# Editing an antibody Fv against a HicA family toxin

The target is a type II toxin-antitoxin system HicA family toxin from Actinomycetes.

Target sequence: MVKPMRYKDLTKLLRDAGFTSRQGKGDHEVWSLGRYHVSITQTRDISPGLVRKALKMIDESQTKTPQAEAPQADDQTPEQEGNE

Starting Fv, numbered sequentially along each chain: VH: EVQLVESGAEVKKPGSSVKVSCKASGYTFSEYVTHWVRQAPGQGLEWMGGIFPLLDSPYYAQKFQGRVTITADESTSTAYMELSSLRSEDTAVYYCARTYVAKNLGMDVWGQGTTVTVSS VL: QSALTQPASVSGSLGQSVTISCTGTSSEIGGRSLISWYQQHPGKAPNLMIYETNRASGVSNRFSGSKSGNTASLTISGLQAEDEADYYCSSSRVLSPVVFGGGTKLTVL

Structure prediction before any mutation:
Amino acid sequence: MVKPMRYKDLTKLLRDAGFTSRQGKGDHEVWSLGRYHVSITQTRDISPGLVRKALKMIDESQTKTPQAEAPQADDQTPEQEGNE
Amino acid sequence: EVQLVESGAEVKKPGSSVKVSCKASGYTFSEYVTHWVRQAPGQGLEWMGGIFPLLDSPYYAQKFQGRVTITADESTSTAYMELSSLRSEDTAVYYCARTYVAKNLGMDVWGQGTTVTVSS
Amino acid sequence: QSALTQPASVSGSLGQSVTISCTGTSSEIGGRSLISWYQQHPGKAPNLMIYETNRASGVSNRFSGSKSGNTASLTISGLQAEDEADYYCSSSRVLSPVVFGGGTKLTVL
């Protein structure tokens, strides 16, 4: 059984995951990171269904998805990344 | 200092239950999933389940569904794992470990392990 | 125990390099799952070494991780006696079940 979360707690996790917000329709905010999006109601408590959606979106945004830029992972060695 | 400290060793009889605790310190407990992983003597690591305290909905490996109960107490920053109907093959070291929910960096901190011995 | 396959043992001489493989399905090794590697010395808890291709804090640059197709690999260069341990790969997502490989015993000759 999923509990509701406070808006402040859920949005902290979204920010820590790299999402940024913009105002959506009505009382909704749209939180996005690249192609990953979730709309959050601006209420004190966020419904369990919406919490589940947001956490799924965080999870998907942090795992590698098939993209042309995926080869950058081979270049994440410290010597290649640390030249700046 | 980030730590996970588990409760002490247990010796149990077949058919009984054991409850292991895992006390967190040095970090915001409610932002992490706490996992339970066991290791029988000479065997590999076996994930049992996990809990994210802000979602009161633990999740379990199918093998343990129905025998394991994982809970969390935010006020004491402590996770618990209870395994019921113990059998000799449940003899193992039981570890807790954490993963940040917002950014998956693996299980970056582990408890010291709790030895549970099930013998008649 | 798991869908992740590791060799039961590997060995190498001091100063050499070894590679430990971890093979799974595209859903386990491919784009949505995080692959991590753990080192375990006898009698001690596992220690996170690698998540994806990144080293955990304090881990020697002799350890590196890579992934190609459905196989993840841990490479240990410049083998030292203290590298003798068990090594586990795992596949996970944040709020989903975790899968461990069967483990690989590394012997340093």

All structures and binding effects here are computed rather than measured, and may be mistaken.

1. VH D56G/V101I/A102F is predicted to leave the binder's hold on the target far looser than that of the parent, the best design so far. In the parent, VH Val101 touches target Leu13, and VH Ala102 fits against Leu13, Asp16 and Ala17 on a target helix. The mutant cannot be placed reliably. A phenyl ring may be too bulky for the alanine's spot, though the accompanying edits could also be responsible.

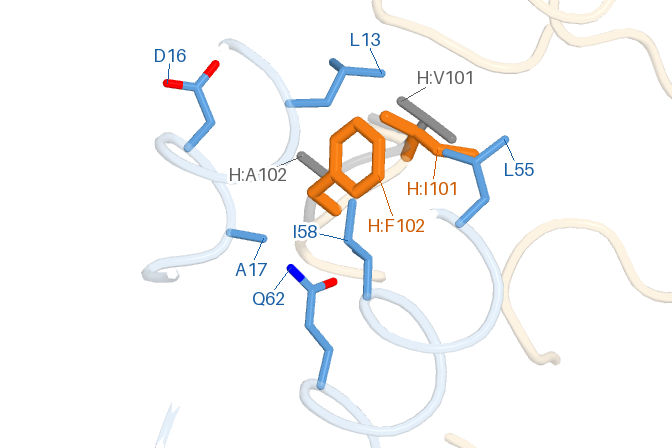
VH A102F and V101I laid onto the parent's pose near target Leu13, Asp16 and Ala17, with old side chains gray, new ones orange and target residues blue. Each close-up shows one of several predicted models, with close polar atoms joined by dashes; the text goes by what most predictions agree on, which may be fewer bonds.

2. Our model suggests that VH F52Y has little effect on recognition of the target. The phenylalanine makes no steady contact, whereas the tyrosine reaches target Leu55. The pose shifts, however, and VL Val94 loses its packing against target Asp59, so gain and loss may cancel. The parent stays.

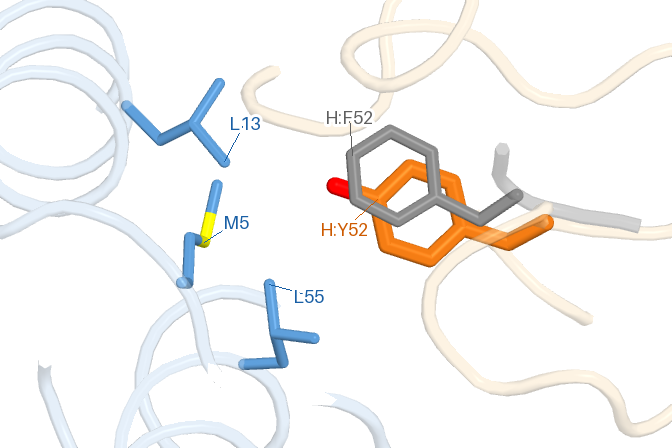
VH F52Y beside target Met5, Leu13 and Leu55.

3. After VH L55F, the binder is expected to show roughly the parent's affinity. The ring keeps the leucine's contact with target Val2 and adds target Leu55. In the shifted pose VH Glu74 pairs with target Lys3, while VL Val94 again slips off target Asp59. This looks like another even trade, and the edit is not kept.

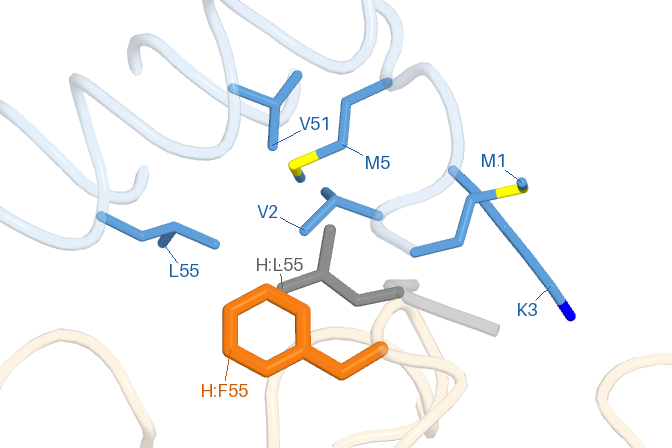
VH L55F among target Val2, Lys3, Met5 and Leu55.

4. Compared with the parent, the mutant carrying VH L54D shows a loss of predicted affinity. Both side chains lie against target Met5, and the altered pose even adds contacts, including a hydrogen bond from VH Ser57 to target Arg52. The contacts alone do not explain the loss; it may reflect the cost of stripping water from a carboxylate beside a methionine.

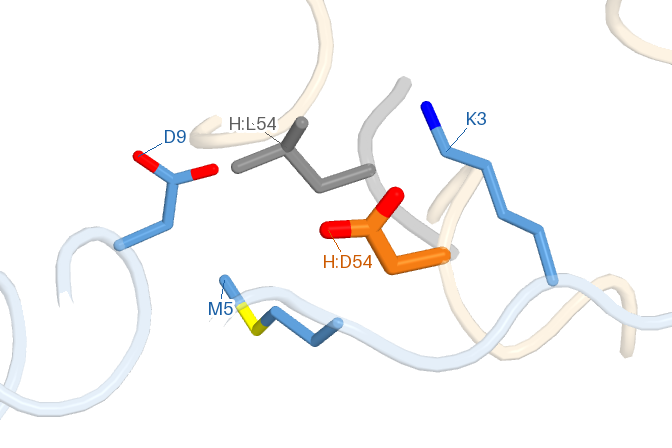
VH L54D with target Lys3, Met5 and Asp9.

5. Incorporating VH K103R/M107L with VL S96I is predicted to reduce affinity. VH Arg103 forms a salt bridge to target Asp16, where the lysine only grazed target Gln62. VL Ile96 newly meets target Thr63, and VH residue 107 stays off the interface. The binder moves and VL Val94 loses its packing on target Asp59, but the loss cannot be assigned to any one edit.

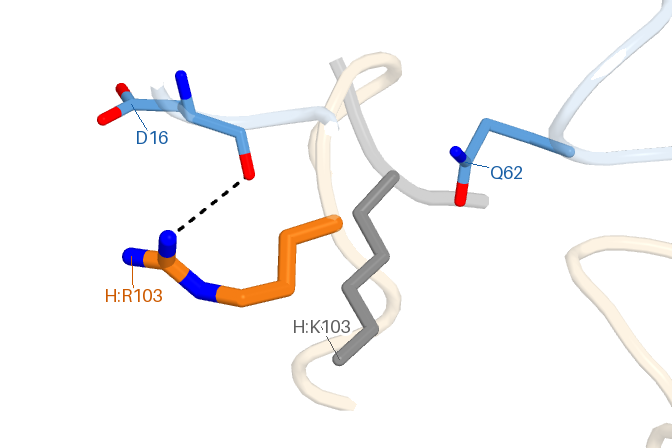
VH K103R with target Asp16 and Gln62.

6. VH F52L/K103S with VL R55W loosens the modelled grip on the target. None of the new side chains makes a lasting contact, and of the old ones only VH Lys103 brushed the target, at Gln62. The pose changes and brings VL Val94 against target Ile58, which offers no clear reason for the decline.

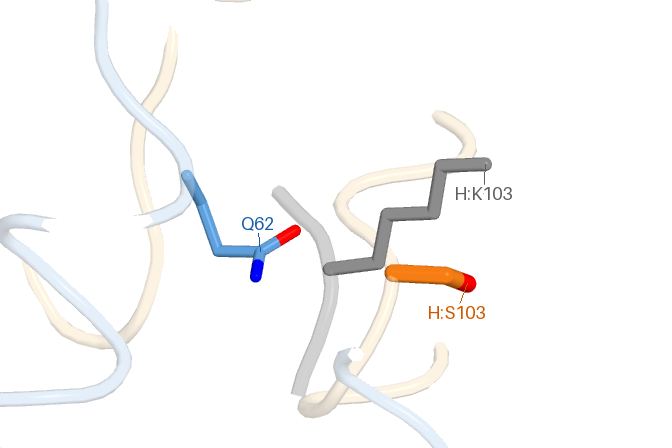
VH K103S near target Gln62.

7. Our model suggests that VH L55W/L105Q with VL R32Y greatly enhances recognition. Where VH Leu55 reached only target Val2, the tryptophan spreads across target Val2, Lys3, Met5, Val51, Arg52 and Leu55, and hydrogen-bonds to the Lys3 backbone. It thus spans the target's N-terminal loop and a helix. As the binder resettles, VH Phe52 meets target Met5 and VH Leu54 meets target Asp9. VL Tyr32 gives up the arginine's salt bridge to target Glu60 and only skims target Thr63 and Thr65, while VH residue 105 has no steady contact in either form. The broad indole is a tempting explanation, but the edits are not separated here. This mutant becomes the parent.

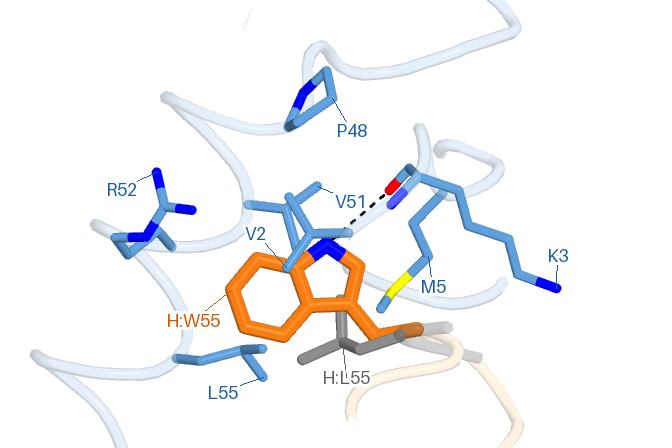
VH L55W among target Val2, Lys3, Met5, Val51, Arg52 and Leu55.

8. After VL R93H, the binder is expected to lose affinity relative to the new parent. The arginine forms salt bridges with target Asp59 and Glu60; histidine, shorter and mostly neutral, rests against target Thr63 instead. The newly acquired contacts of VH Phe52 and Leu54 also disappear. This acidic stretch of helix seems to need a long, positively charged partner.

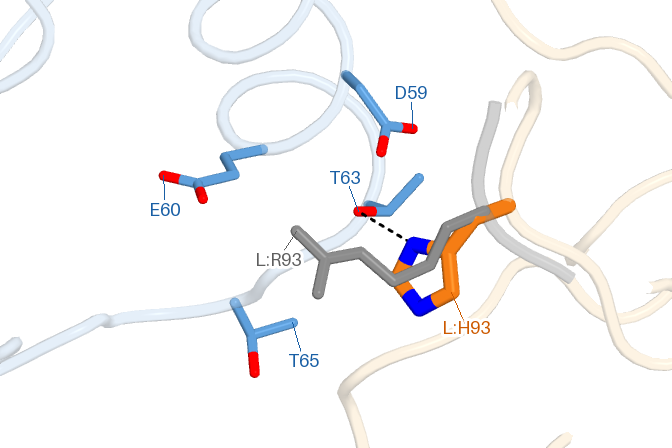
VL R93H with target Asp59, Glu60 and Thr63.

9. Against the parent, the mutant carrying VH A102F/N104T with VL L34Y shows a large loss of predicted affinity. No reliable pose emerges. VH Asn104 and VL Leu34 make only glancing contacts in the parent, whereas VH Ala102 sits close against the target helix. Both mutants containing VH A102F fare alike, which points to crowding, although neither isolates that edit.

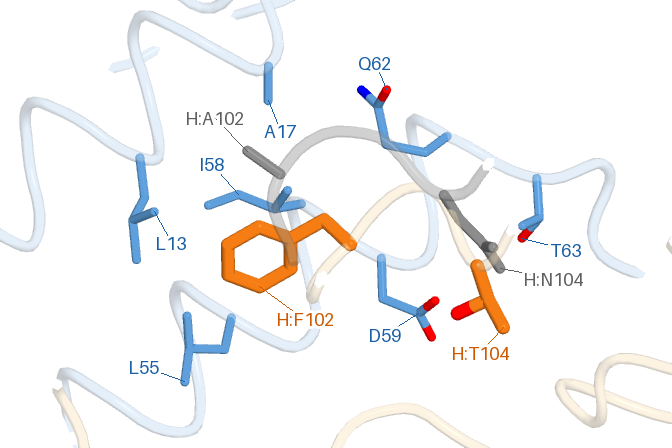
VH A102F and N104T near target Leu13, Ala17, Ile58 and Gln62.

10. Incorporating VH F52M/S57V with VL R93V is predicted to reduce affinity sharply. VH Phe52 lies against target Met5 and Leu55, while the methionine hardly reaches the latter, and VH residue 57 remains marginal. VL Val93 touches target Thr63 but cannot form salt bridges to target Asp59 and Glu60. As with histidine, the missing charge probably hurts, and losing the aromatic packing may compound it.

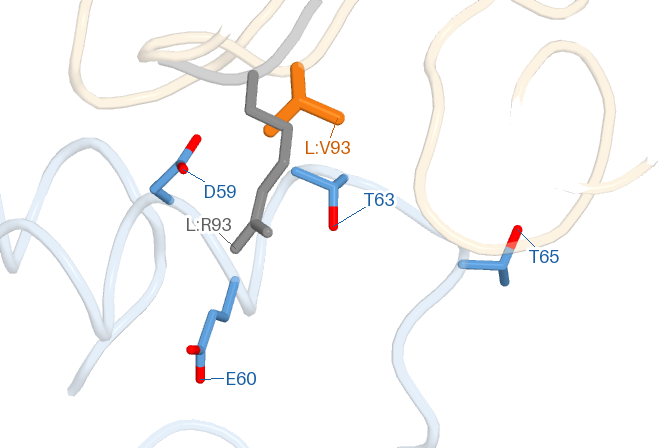
VL R93V with target Asp59, Glu60 and Thr63.

11. VH L54Y/N104L with VL L34Q leaves the computed hold looser than the parent's. VH Tyr54 keeps the contact with target Met5 and adds hydrogen bonds to target Asp9 and the Lys3 backbone. VH Leu104 settles against target Gln62, and VL Gln34 makes no steady contact. Meanwhile VH Trp55 loses target Lys3, hydrogen bond included, and Val51, so the new contacts may come at its expense.

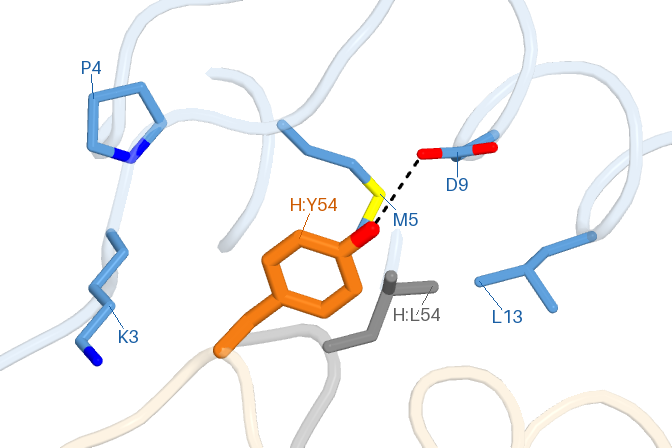
VH L54Y beside target Lys3, Met5 and Asp9.

12. Our model suggests that VH W55M leaves recognition about where it was. Methionine gives up target Arg52 and Leu55 but covers target Val2, Met5, Pro48 and Val51, and bonds to the Lys3 backbone through its own main chain. A flexible hydrophobic side chain can apparently stand in for the indole. The parent keeps its tryptophan.

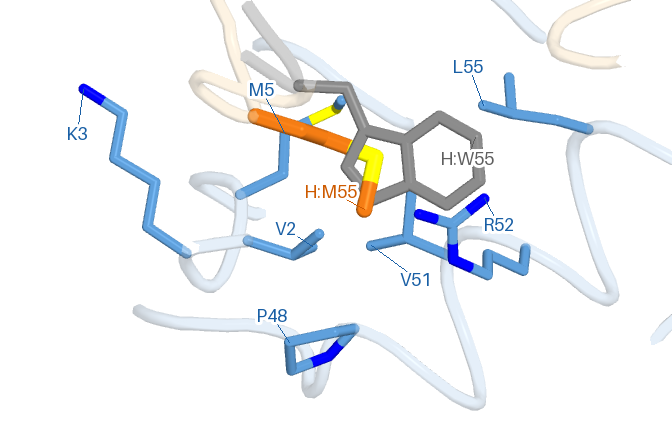
VH W55M among target Val2, Lys3, Met5, Pro48 and Val51.

13. After VL S33T, we expect lower affinity than the parent's. The serine only brushes target Thr63, and the threonine has no steady partner. The larger changes are across the interface, where VH Phe52 loses target Met5, VH Leu54 loses target Asp9 and VH Trp55 loses its hydrogen bond. The local contacts do not reveal how an added methyl group would cause this.

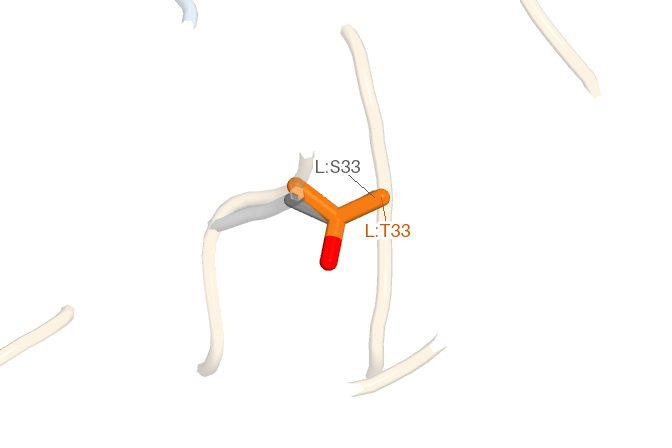
VL S33T, with the parent laid onto the mutant's pose and no target residue near enough to draw.

14. Compared with the parent, the mutant carrying VH Y100Q shows a gain in predicted affinity. The tyrosine lies against target Leu13 and Asp16 and hydrogen-bonds to the latter, yet the glutamine holds no steady contact at all. The gains appear elsewhere: VH Leu54 reaches target Leu13 and VL Tyr32 meets target Tyr36, although VL Arg93 loses its packing against target Asp59. Removing the ring may let the other loops seat better. This mutant becomes the parent.

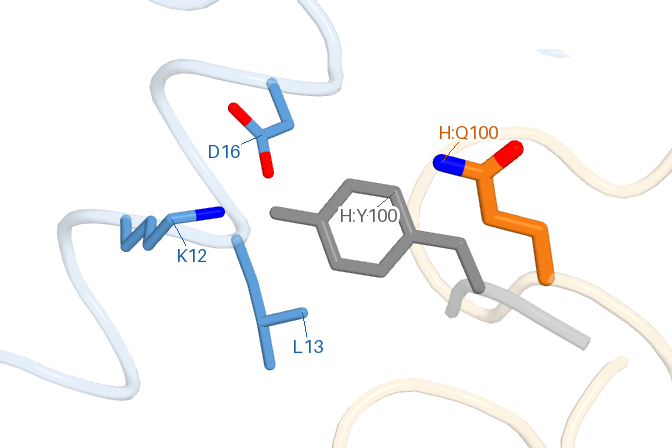
VH Y100Q near target Lys12, Leu13 and Asp16.

15. Incorporating VL V94N is predicted to reduce affinity. Asparagine preserves the valine's packing and backbone hydrogen bond with target Asp59 and adds a side-chain bond to it. However, VL Arg93 loses its salt bridge to that aspartate, VL Tyr32 leaves target Tyr36, and VH Phe52 leaves target Leu55. The amide may be competing with the arginine for the carboxylate.

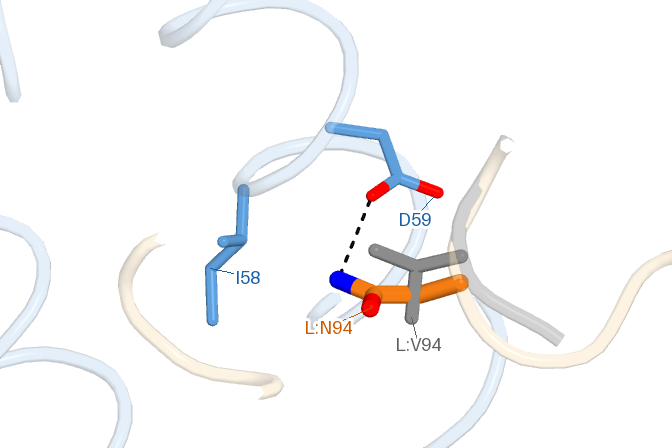
VL V94N with target Ile58 and Asp59.

16. VL Y32A weakens the binder's modelled hold. In this parent the tyrosine is well engaged, hydrogen-bonding to target Arg35 and lying against target Tyr36 and Glu60. Alanine retains only the backbone hydrogen bond to target Thr63. With no contacts changing elsewhere, the ring and its hydroxyl very likely account for the difference.

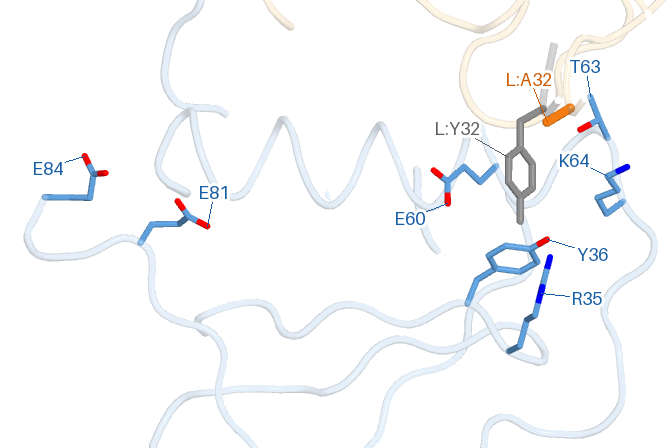
VL Y32A with target Arg35, Tyr36, Glu60 and Thr63.

17. Our model suggests that VH F52E/W55H/K103L severely hinders recognition. The mutant has no dependable pose. In the parent, VH Phe52 and Trp55 together cover target Met5, Leu13, Pro48, Val51 and Leu55, while VH Lys103 is peripheral. A carboxylate and a smaller, polar ring probably suit that greasy surface poorly, though their effects cannot be separated.

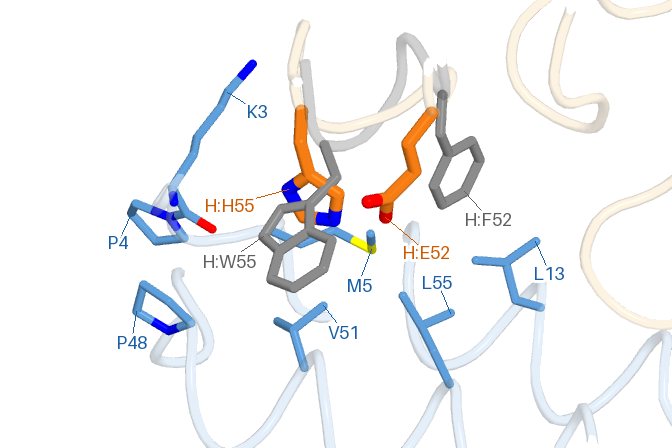
VH W55H and F52E laid onto the parent's pose near target Met5, Leu13, Pro48, Val51 and Leu55.

The best design is mutant 14, which carries VH L55W/Y100Q/L105Q and VL R32Y. It is predicted to bind far better than the starting Fv, and its interface is modelled with confidence.

Final sequence: VH: EVQLVESGAEVKKPGSSVKVSCKASGYTFSEYVTHWVRQAPGQGLEWMGGIFPLWDSPYYAQKFQGRVTITADESTSTAYMELSSLRSEDTAVYYCARTQVAKNQGMDVWGQGTTVTVSS VL: QSALTQPASVSGSLGQSVTISCTGTSSEIGGYSLISWYQQHPGKAPNLMIYETNRASGVSNRFSGSKSGNTASLTISGLQAEDEADYYCSSSRVLSPVVFGGGTKLTVL

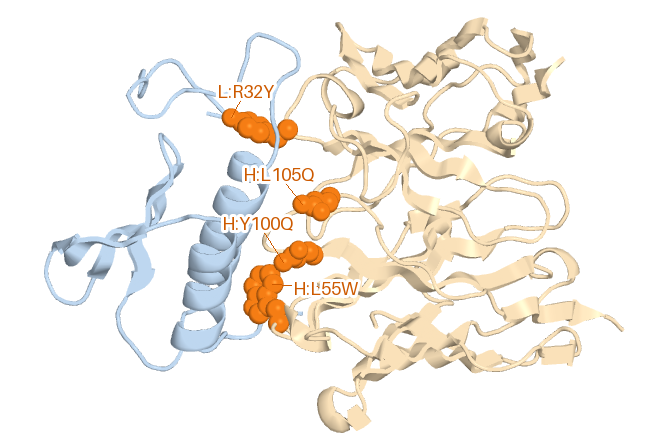
The final complex, with the target pale blue, the binder pale orange and the side chains that differ from the start as orange spheres.

The predictions favor hydrophobic cover for the target surface around Met5, Leu13, Val51 and Leu55. VH Phe52, Leu54 and Trp55 supply it, with methionine about as good at VH position 55. Nearby, the small VH Ala102 fits against the helix and VH Glu31 pairs with target Lys12, while glutamine is preferred to tyrosine at VH position 100. On the target's acidic side, they favor the positive VL Arg93 against Asp59 and Glu60, the nonpolar VL Val94 beside it, and the aromatic VL Tyr32 reaching target Arg35 and Tyr36.

They disfavor aspartate at VH position 54, loss of the charge at VL 93 or the ring at VL 32, asparagine at VL 94 and threonine at VL 33. Less certainly, since the evidence comes from combined edits, they also disfavor bulk at VH 102 and polar replacements at VH 52 and 55. An added contact is best judged by what happens to the rest of the interface, because several mutants gain a hydrogen bond or salt bridge and still lose predicted affinity.